The target is a sulfurtransferase TusA family protein from Reinekea: MSVHQNHTEQESRLRIDTKTMRCPMPLLKLKMALSQCQVGTCIELEATDAGSKKDIPAYIELTKHRLVEQRDADGVYTFCIIKGE

The starting binder is a nanobody, numbered sequentially along its chain: QVQLQESGGGLVQAGGSLRLSCAASGSISSNGVITWYRQAPGKQREWVATMVDAGFIIYASSVEGRFTLSRDNAKNTVYLQMNSLKPEDTAVYYCNLLQNFQLYWGQGTQVTVSS

Predicted structure:
Amino acid sequence: MSVHQNHTEQESRLRIDTKTMRCPMPLLKLKMALSQCQVGTCIELEATDAGSKKDIPAYIELTKHRLVEQRDADGVYTFCIIKGE
Amino acid sequence: QVQLQESGGGLVQAGGSLRLSCAASGSISSNGVITWYRQAPGKQREWVATMVDAGFIIYASSVEGRFTLSRDNAKNTVYLQMNSLKPEDTAVYYCNLLQNFQLYWGQGTQVTVSS
């Protein structure tokens, strides 16, 4: 196995790039990914859509998933969510 | 397969109200995502509102506070209540359903708001 030291490293991680998408697509991509992955998977999602900044945390709060990190760097919002039960 | 049918469109004066319905031929699951889009002649299709699941609804800023999504599980029907309508709300309104990795579209219903 060749390791290239990028975002494709082993462990239950899934990366979703929605930087070119507008509402409602970042949230819908997140919901679809959550439906397809195992409990404990860490999803890292990037978005630039301003609506996603409030909508993603608000949605996750109503679920059993956990928003464990949220960053805003130069207009790119990054969300790290752990799949729950 | 699910079929969607919109209804409730029509002609209304500015300031008026309409209630659109989106009836599904089969069950809409609790994880099904219902979205309304609209398209005016010569313009790109515009997102209006999404019910992500039964308890979480998001709206485009252009309609927030004026439009309300709701769902009647007994009738497998989603409603878009449109209040304080403006001429710029004139469009064909489409409902779609994302369920089990399949995307279903209705045929659309025309809403015309006169000044």

All structures and binding outcomes here are computed rather than measured.

The first trial changes the binder's N to G at position 31 and F to N at position 56. N31 only grazes the target's K31, while F56 rests against the target's L27, A58, Y59 and L62. How does binding shift, if at all? The prediction shifts sharply downward, and the starting design remains the incumbent. The variant has no reliable placement on the target. Losing a large ring from a mostly hydrophobic patch is a plausible cause, though the two changes cannot be separated.

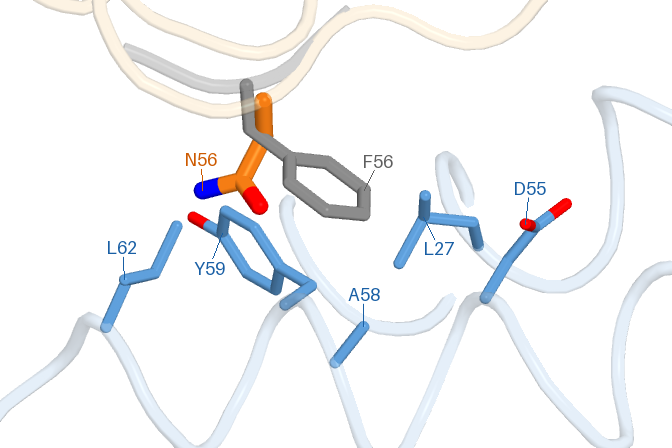
F to N at position 56 is laid onto the earlier pose, with the old side chain gray, the new one orange, and target L27, D55, A58, Y59 and L62 blue. These views use one predicted model apiece and draw its polar contacts as dashes; a bond that most other predictions lack is treated as absent in the text.

Next comes L to W at position 103, in CDR3, where the leucine makes no lasting contact. Is binding diminished? No, it is predicted to be enhanced, and this variant becomes the incumbent. W103 lies against the target's M25 and L28. The larger side chain probably reaches a hydrophobic helical surface that leucine cannot cover.

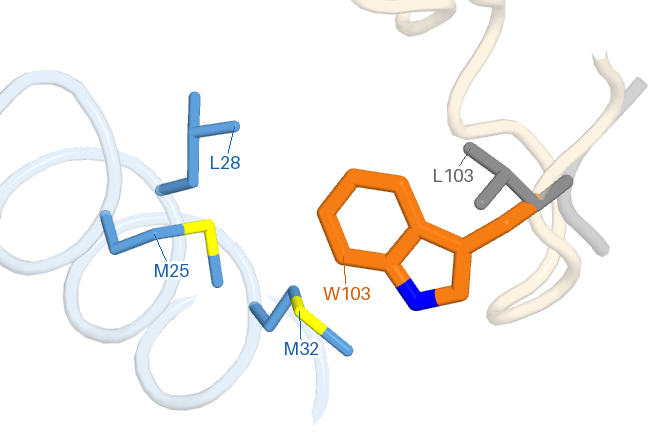
L to W at position 103 is shown with target M25, L28 and M32.

Now take T to A at position 35 with T to Y at position 50. The binder's T35 brushes the target's P24, and T50 sits against it. Is this predicted to be the better binder? No, it is predicted to be far worse. A35 makes no steady contact, Y50 meets the target's P24 and L28, and the binder's W103 loses L28. Tyrosine may crowd out the tryptophan, although the alanine could also contribute.

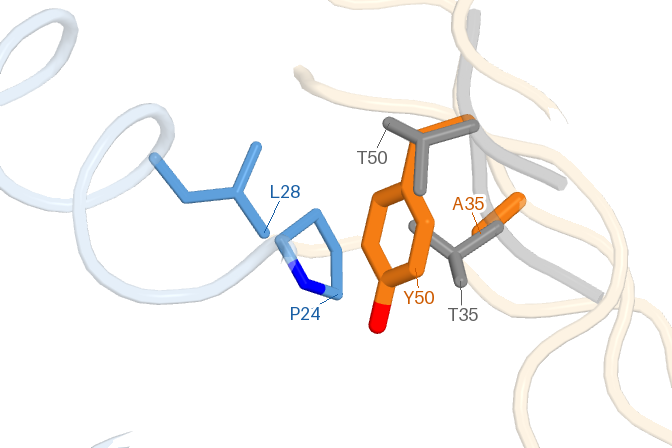
T to Y at position 50 and T to A at position 35 are shown with target P24 and L28.

Consider I to H at position 58, in CDR2, where isoleucine leans on the target's D55. Any binding benefit? None: it is a large predicted liability. Histidine still touches D55, but the binder's T50 loses the target's P24. A flat, polar ring may fit this space poorly, even beside an acidic residue.

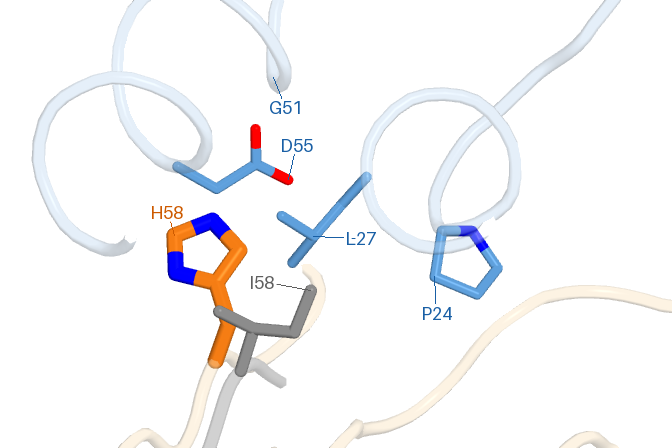
I to H at position 58 is shown with target P24, L27, G51 and D55.

The next change is N to D at position 31, the CDR1 residue that skims the target's K31. Would you call it a gain or a loss? By prediction it is a gain, and D31 joins W103 in the incumbent. D31 makes a backbone hydrogen bond with K31, while the binder's V52 gives up the target's L27. A negative charge near the lysine may help settle the loop where that bond can form.

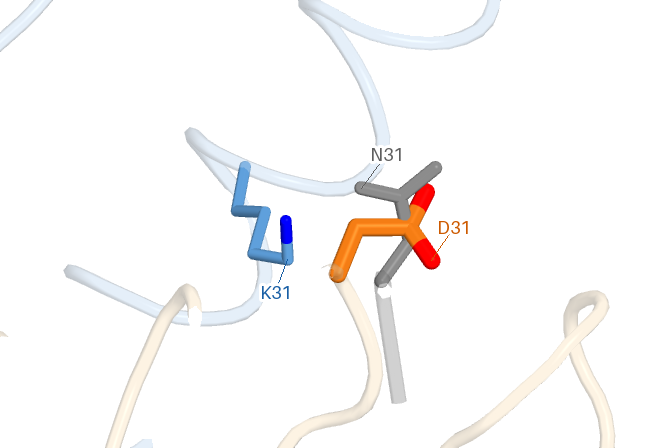
N to D at position 31 is shown with target K31.

Try F to Q at position 56 alone. In the incumbent, this CDR2 ring touches the target's L27, D55, A58, Y59 and L62. Which way does binding move, if it moves? Predicted binding drops steeply, and no dependable bound arrangement emerges. A flexible, polar amide presumably cannot replace the broad nonpolar face that phenylalanine offers these helices.

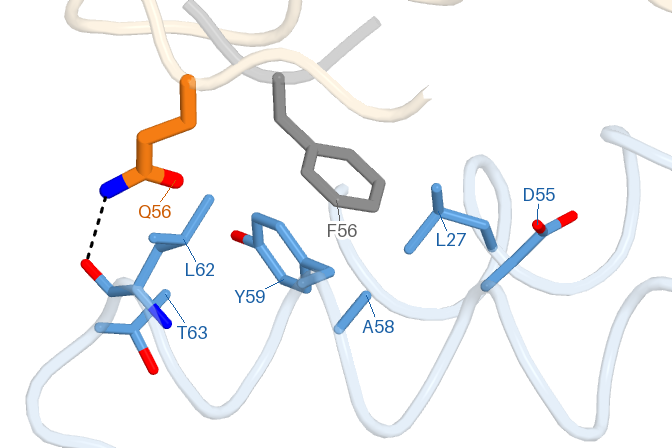
F to Q at position 56 is shown with target L27, D55, A58, Y59, L62 and T63.

Suppose the residue on that same patch stays hydrophobic, with F to V at position 56. Is binding diminished? Yes, greatly, in the prediction. Valine keeps only the target's Y59 and L62. The binder's V52 regains the target's L27, while its D53 loses Y59. Hydrophobicity alone seems insufficient when the side chain is too short to span the patch.

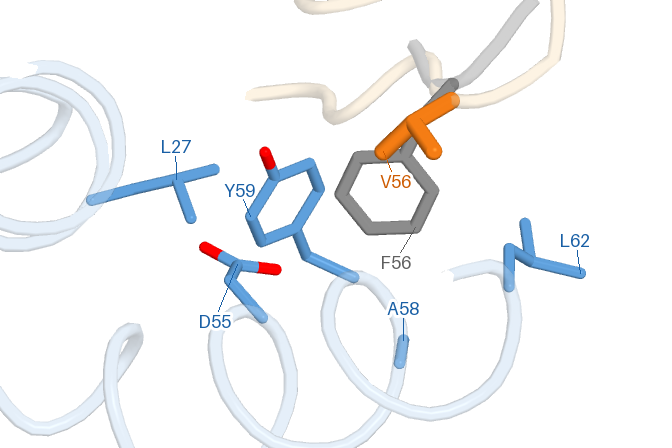
F to V at position 56 is shown with target L27, D55, A58, Y59 and L62.

Now pair F to N at position 56 with I to P at position 58. The ring covers its helical patch, and the isoleucine shares the target's D55 with it. Is the pair expected to bind better? No, far worse, and the variant finds no convincing pose. Asparagine removes the aromatic surface and proline restricts the backbone, so either could unsettle CDR2.

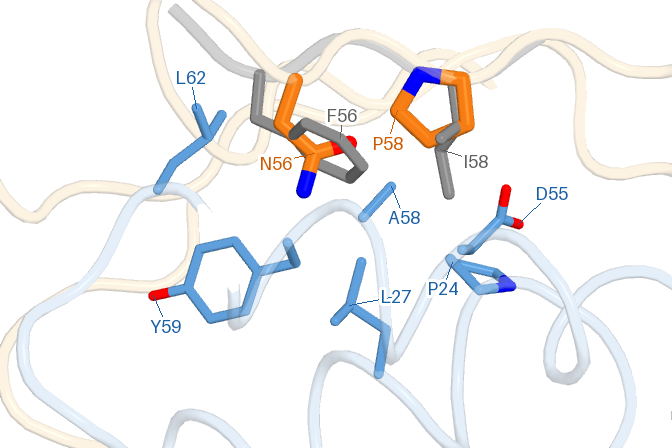
F to N at position 56 and I to P at position 58 are laid onto the earlier pose, with target P24, L27, D55, A58, Y59 and L62.

This trial combines F to E at position 56 with L to F at position 98. F56 occupies the patch around the target's Y59, and L98, in CDR3, touches the target's M32. Any benefit here? None; the predicted cost is heavy. With no trustworthy pose, the reasons are conjecture: glutamate may be repelled by the target's D55, and the new ring may crowd CDR3.

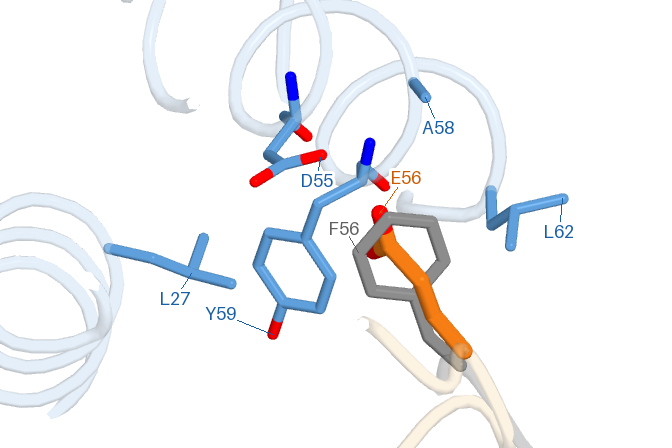
F to E at position 56 is laid onto the earlier pose, with target L27, D55, A58, Y59 and L62.

Starting from those same contacts, take F to W at position 56 and L to A at position 98. Is that a gain or a loss? Seemingly a large loss in computed binding. Tryptophan touches the same target residues as phenylalanine, but A98 has no stable contact, and the binder's W103 picks up the target's M32. Lost leucine packing may be responsible, or the larger ring may fit less well than its contacts suggest.

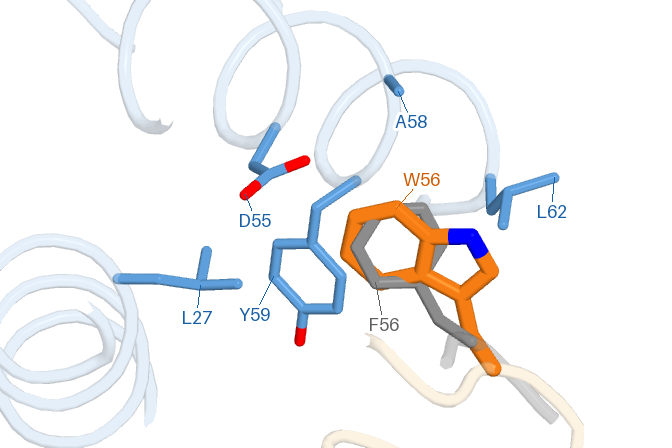
F to W at position 56 is shown with target L27, D55, A58, Y59 and L62.

I to V at position 58 removes one carbon from the side chain resting on the target's D55. Can you tell how binding shifts? It shifts downward in the prediction. Valine still meets D55, so the contacts do not explain the decline. Isoleucine may simply fill the space more snugly.

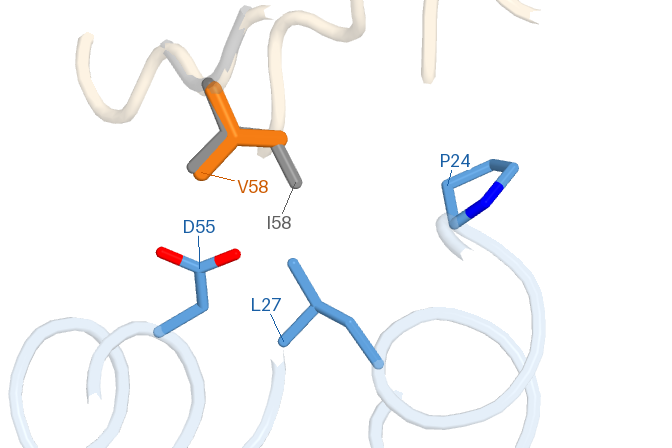
I to V at position 58 is shown with target P24, L27 and D55.

Next is T to P at position 50, the CDR2 residue against the target's P24. Is binding weakened? Yes, it is predicted to be much weaker. Proline keeps P24, but the surroundings rearrange. The binder's D31 trades its bond with K31 for a hydrogen bond and packing with the target's S35, and framework W47 bonds to the backbone of the target's C23. Meanwhile the binder's V52 loses K31 and its W103 loses L28. Proline probably distorts the backbone, shifting the interface in ways the new bonds cannot repay.

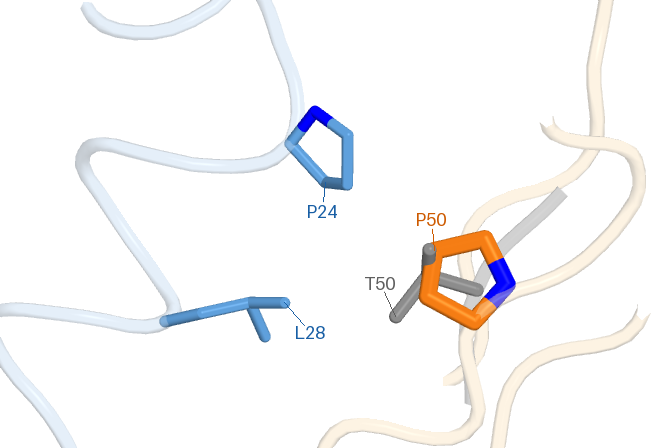
T to P at position 50 is shown with target P24 and L28.

Consider F to T at position 56 with F to Q at position 101. The first ring covers the patch around the target's Y59; the second, in CDR3, lies on the target's M32 and Q36. Is this the better binder? No, it is predicted to be far worse, with no settled pose. Earlier substitutions make position 56 the likelier culprit, but this pair cannot reveal what glutamine does alone.

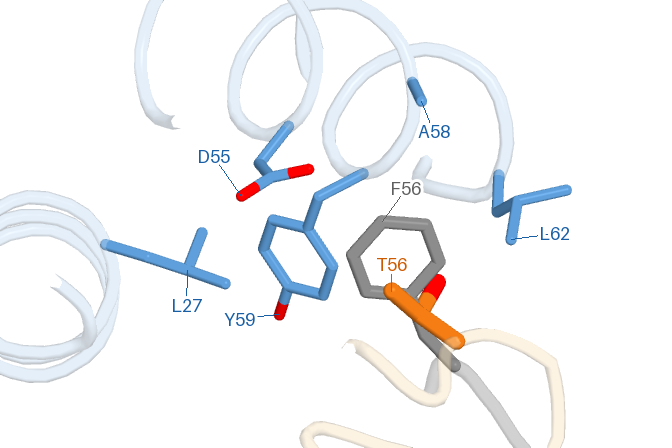
F to T at position 56 is laid onto the earlier pose, with target L27, D55, A58, Y59 and L62.

Now G to R at position 55 accompanies F to Q at position 101. The binder's G55 has no regular partner, and F101 touches the target's M32 and Q36. Any binding benefit? Yes, a predicted benefit, and both changes enter the incumbent.

R55 lies against the target's L62 and hydrogen bonds to its backbone. Q101 keeps the ring's two partners and adds hydrogen bonds to the target's S35 and the backbone of M32. Elsewhere in the binder, W103 gains M32, V52 exchanges packing on K31 for a backbone hydrogen bond, T50 loses P24, and D53 loses a salt bridge to K31. Both new side chains seem suited to packing on a helix while reaching its polar groups, though neither can be credited alone.

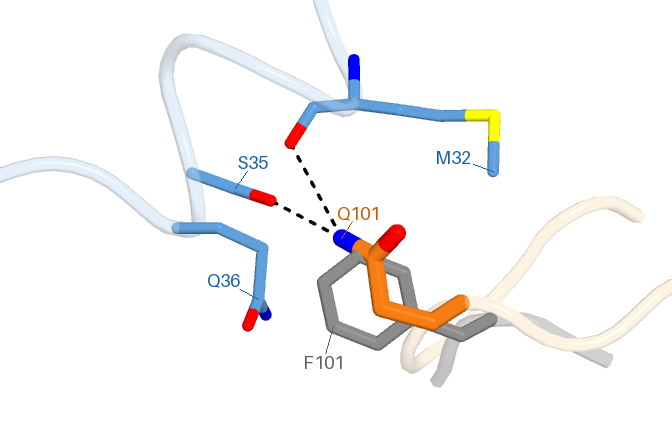
F to Q at position 101 is shown with target M32, S35 and Q36.

Take F to L at position 56 with W to L at position 103. F56 holds its usual patch, and W103 now spans the target's M25, L28 and M32. Gain or loss, in your view? The prediction is a severe loss. L56 reaches only the target's A58 and Y59, and L103 holds nothing steadily. The binder's V52 and Q101 lose their backbone bonds with K31 and M32, and its L98 loses L28. Leucine appears too small for either site, though the share of each is unknown.

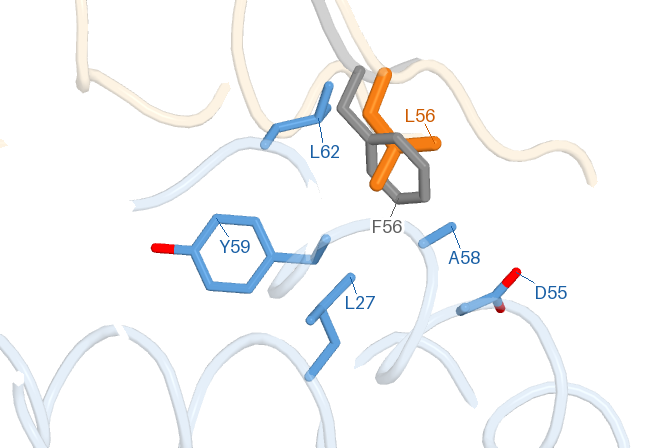
F to L at position 56 is shown with target L27, D55, A58, Y59 and L62.

Here the changes are V to W at position 52 and L to V at position 98. V52 has a backbone bond with the target's K31 and touches Y59, while L98 contacts the target's L28 and M32. How does binding respond? It is predicted to fall. W52 spreads over the target's P24, L27, L28 and Y59 without the K31 bond, and the binder's F56 loses L27. V98 keeps both partners. Tryptophan may intrude on F56, or valine may pack more loosely.

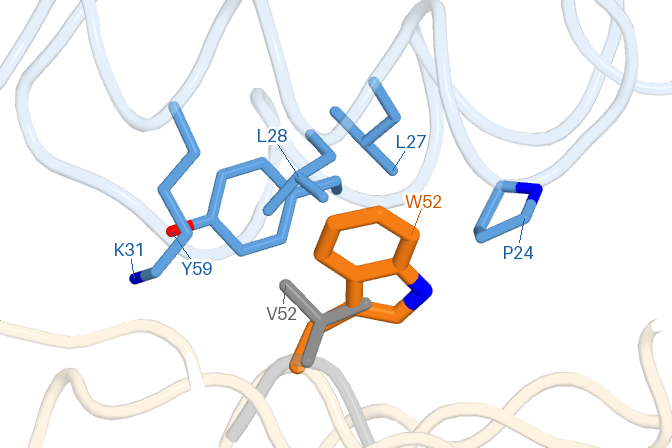
V to W at position 52 is shown with target P24, L27, L28, K31 and Y59.

L to I at position 98 moves a branch in the side chain lying on the target's L28 and M32. Is binding diminished? Yes, predicted binding is diminished. I98 retains only M32. The binder's Q101 loses both its packing and its backbone bond with M32, and W103 loses L28, although V52 gains the target's L27. Branching nearer the backbone probably disturbs the neighbouring CDR3 residues.

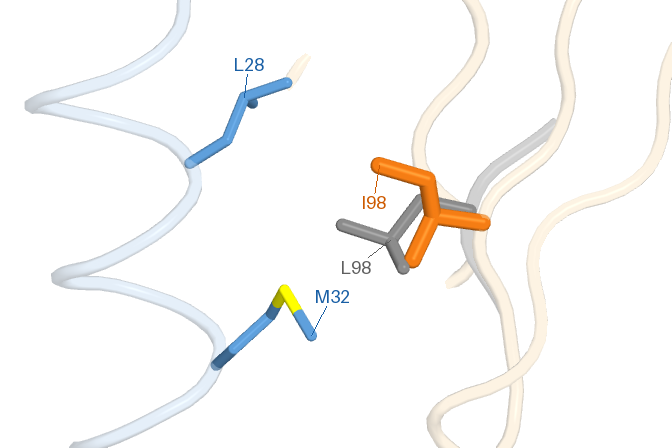
L to I at position 98 is shown with target L28 and M32.

Now combine F to V at position 56 with I to V at position 58, replacing the ring on the helical patch and its neighbour on the target's D55. Is this variant predicted to bind better? No, far worse, and its placement is uncertain. Each change lowered predicted binding on its own, and together they likely leave too little bulk against the target.

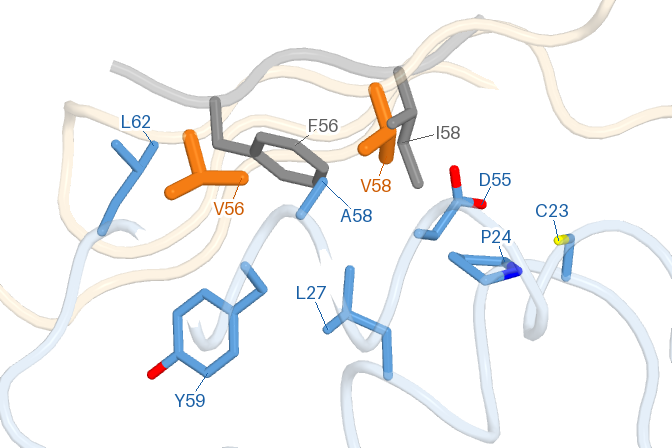
F to V at position 56 and I to V at position 58 are shown with target C23, P24, L27, D55, A58, Y59 and L62.

Consider D to I at position 53, in CDR2, where aspartate now makes only glancing contact with the target's K31 and Y59. Any benefit from that? None: it is a major predicted liability, leaving no credible pose. Such light contacts do not explain the drop. Aspartate may support the loop's shape or supply a useful charge near the lysine.

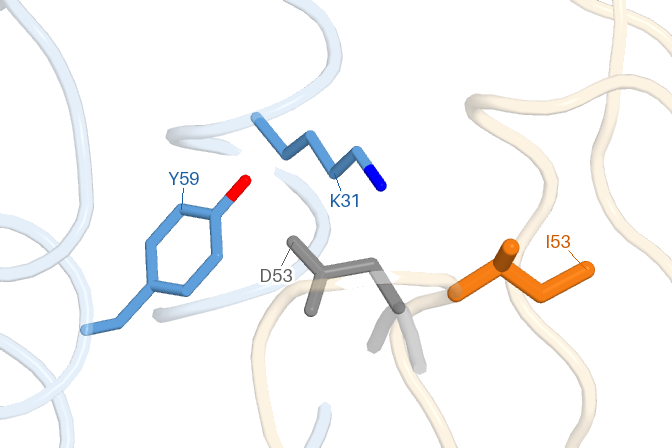
D to I at position 53 is laid onto the earlier pose, with target K31 and Y59.

The best design overall carries N to D at position 31, G to R at position 55, F to Q at position 101 and L to W at position 103. It is predicted to bind far better than the start, with a confidently modelled interface.

Its sequence is: QVQLQESGGGLVQAGGSLRLSCAASGSISSDGVITWYRQAPGKQREWVATMVDARFIIYASSVEGRFTLSRDNAKNTVYLQMNSLKPEDTAVYYCNLLQNQQWYWGQGTQVTVSS

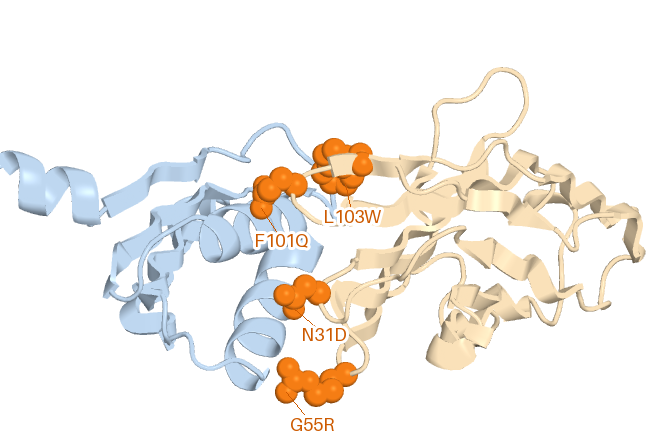
The whole final complex is shown with the target pale blue, the binder pale orange, and side chains that differ from the start as orange spheres.

So what does this target want from a binder? The predictions favor two hydrophobic anchors. In CDR2, F56 covers the target's L27, D55, A58, Y59 and L62, with isoleucine at 58 preferred to valine or histidine. In CDR3, a large aromatic at 103 and leucine at 98 together cover the target's M25, L28 and M32. The binder's V33 and W47 add packing, though neither is varied here.

Around these anchors, the predictions favor hydrogen bonding: aspartate at 31 and valine at 52 making backbone bonds with the target's K31, and R55 and Q101, supported only as a pair, reaching polar groups on the target's helices. They also favor keeping aspartate at 53 and threonine at 50, despite their sparse final contacts. They argue against smaller or polar residues at 56, proline at 50 and isoleucine at 98, and, less certainly, against bulky rings at 50 or 52 that compete for surface the anchors already cover.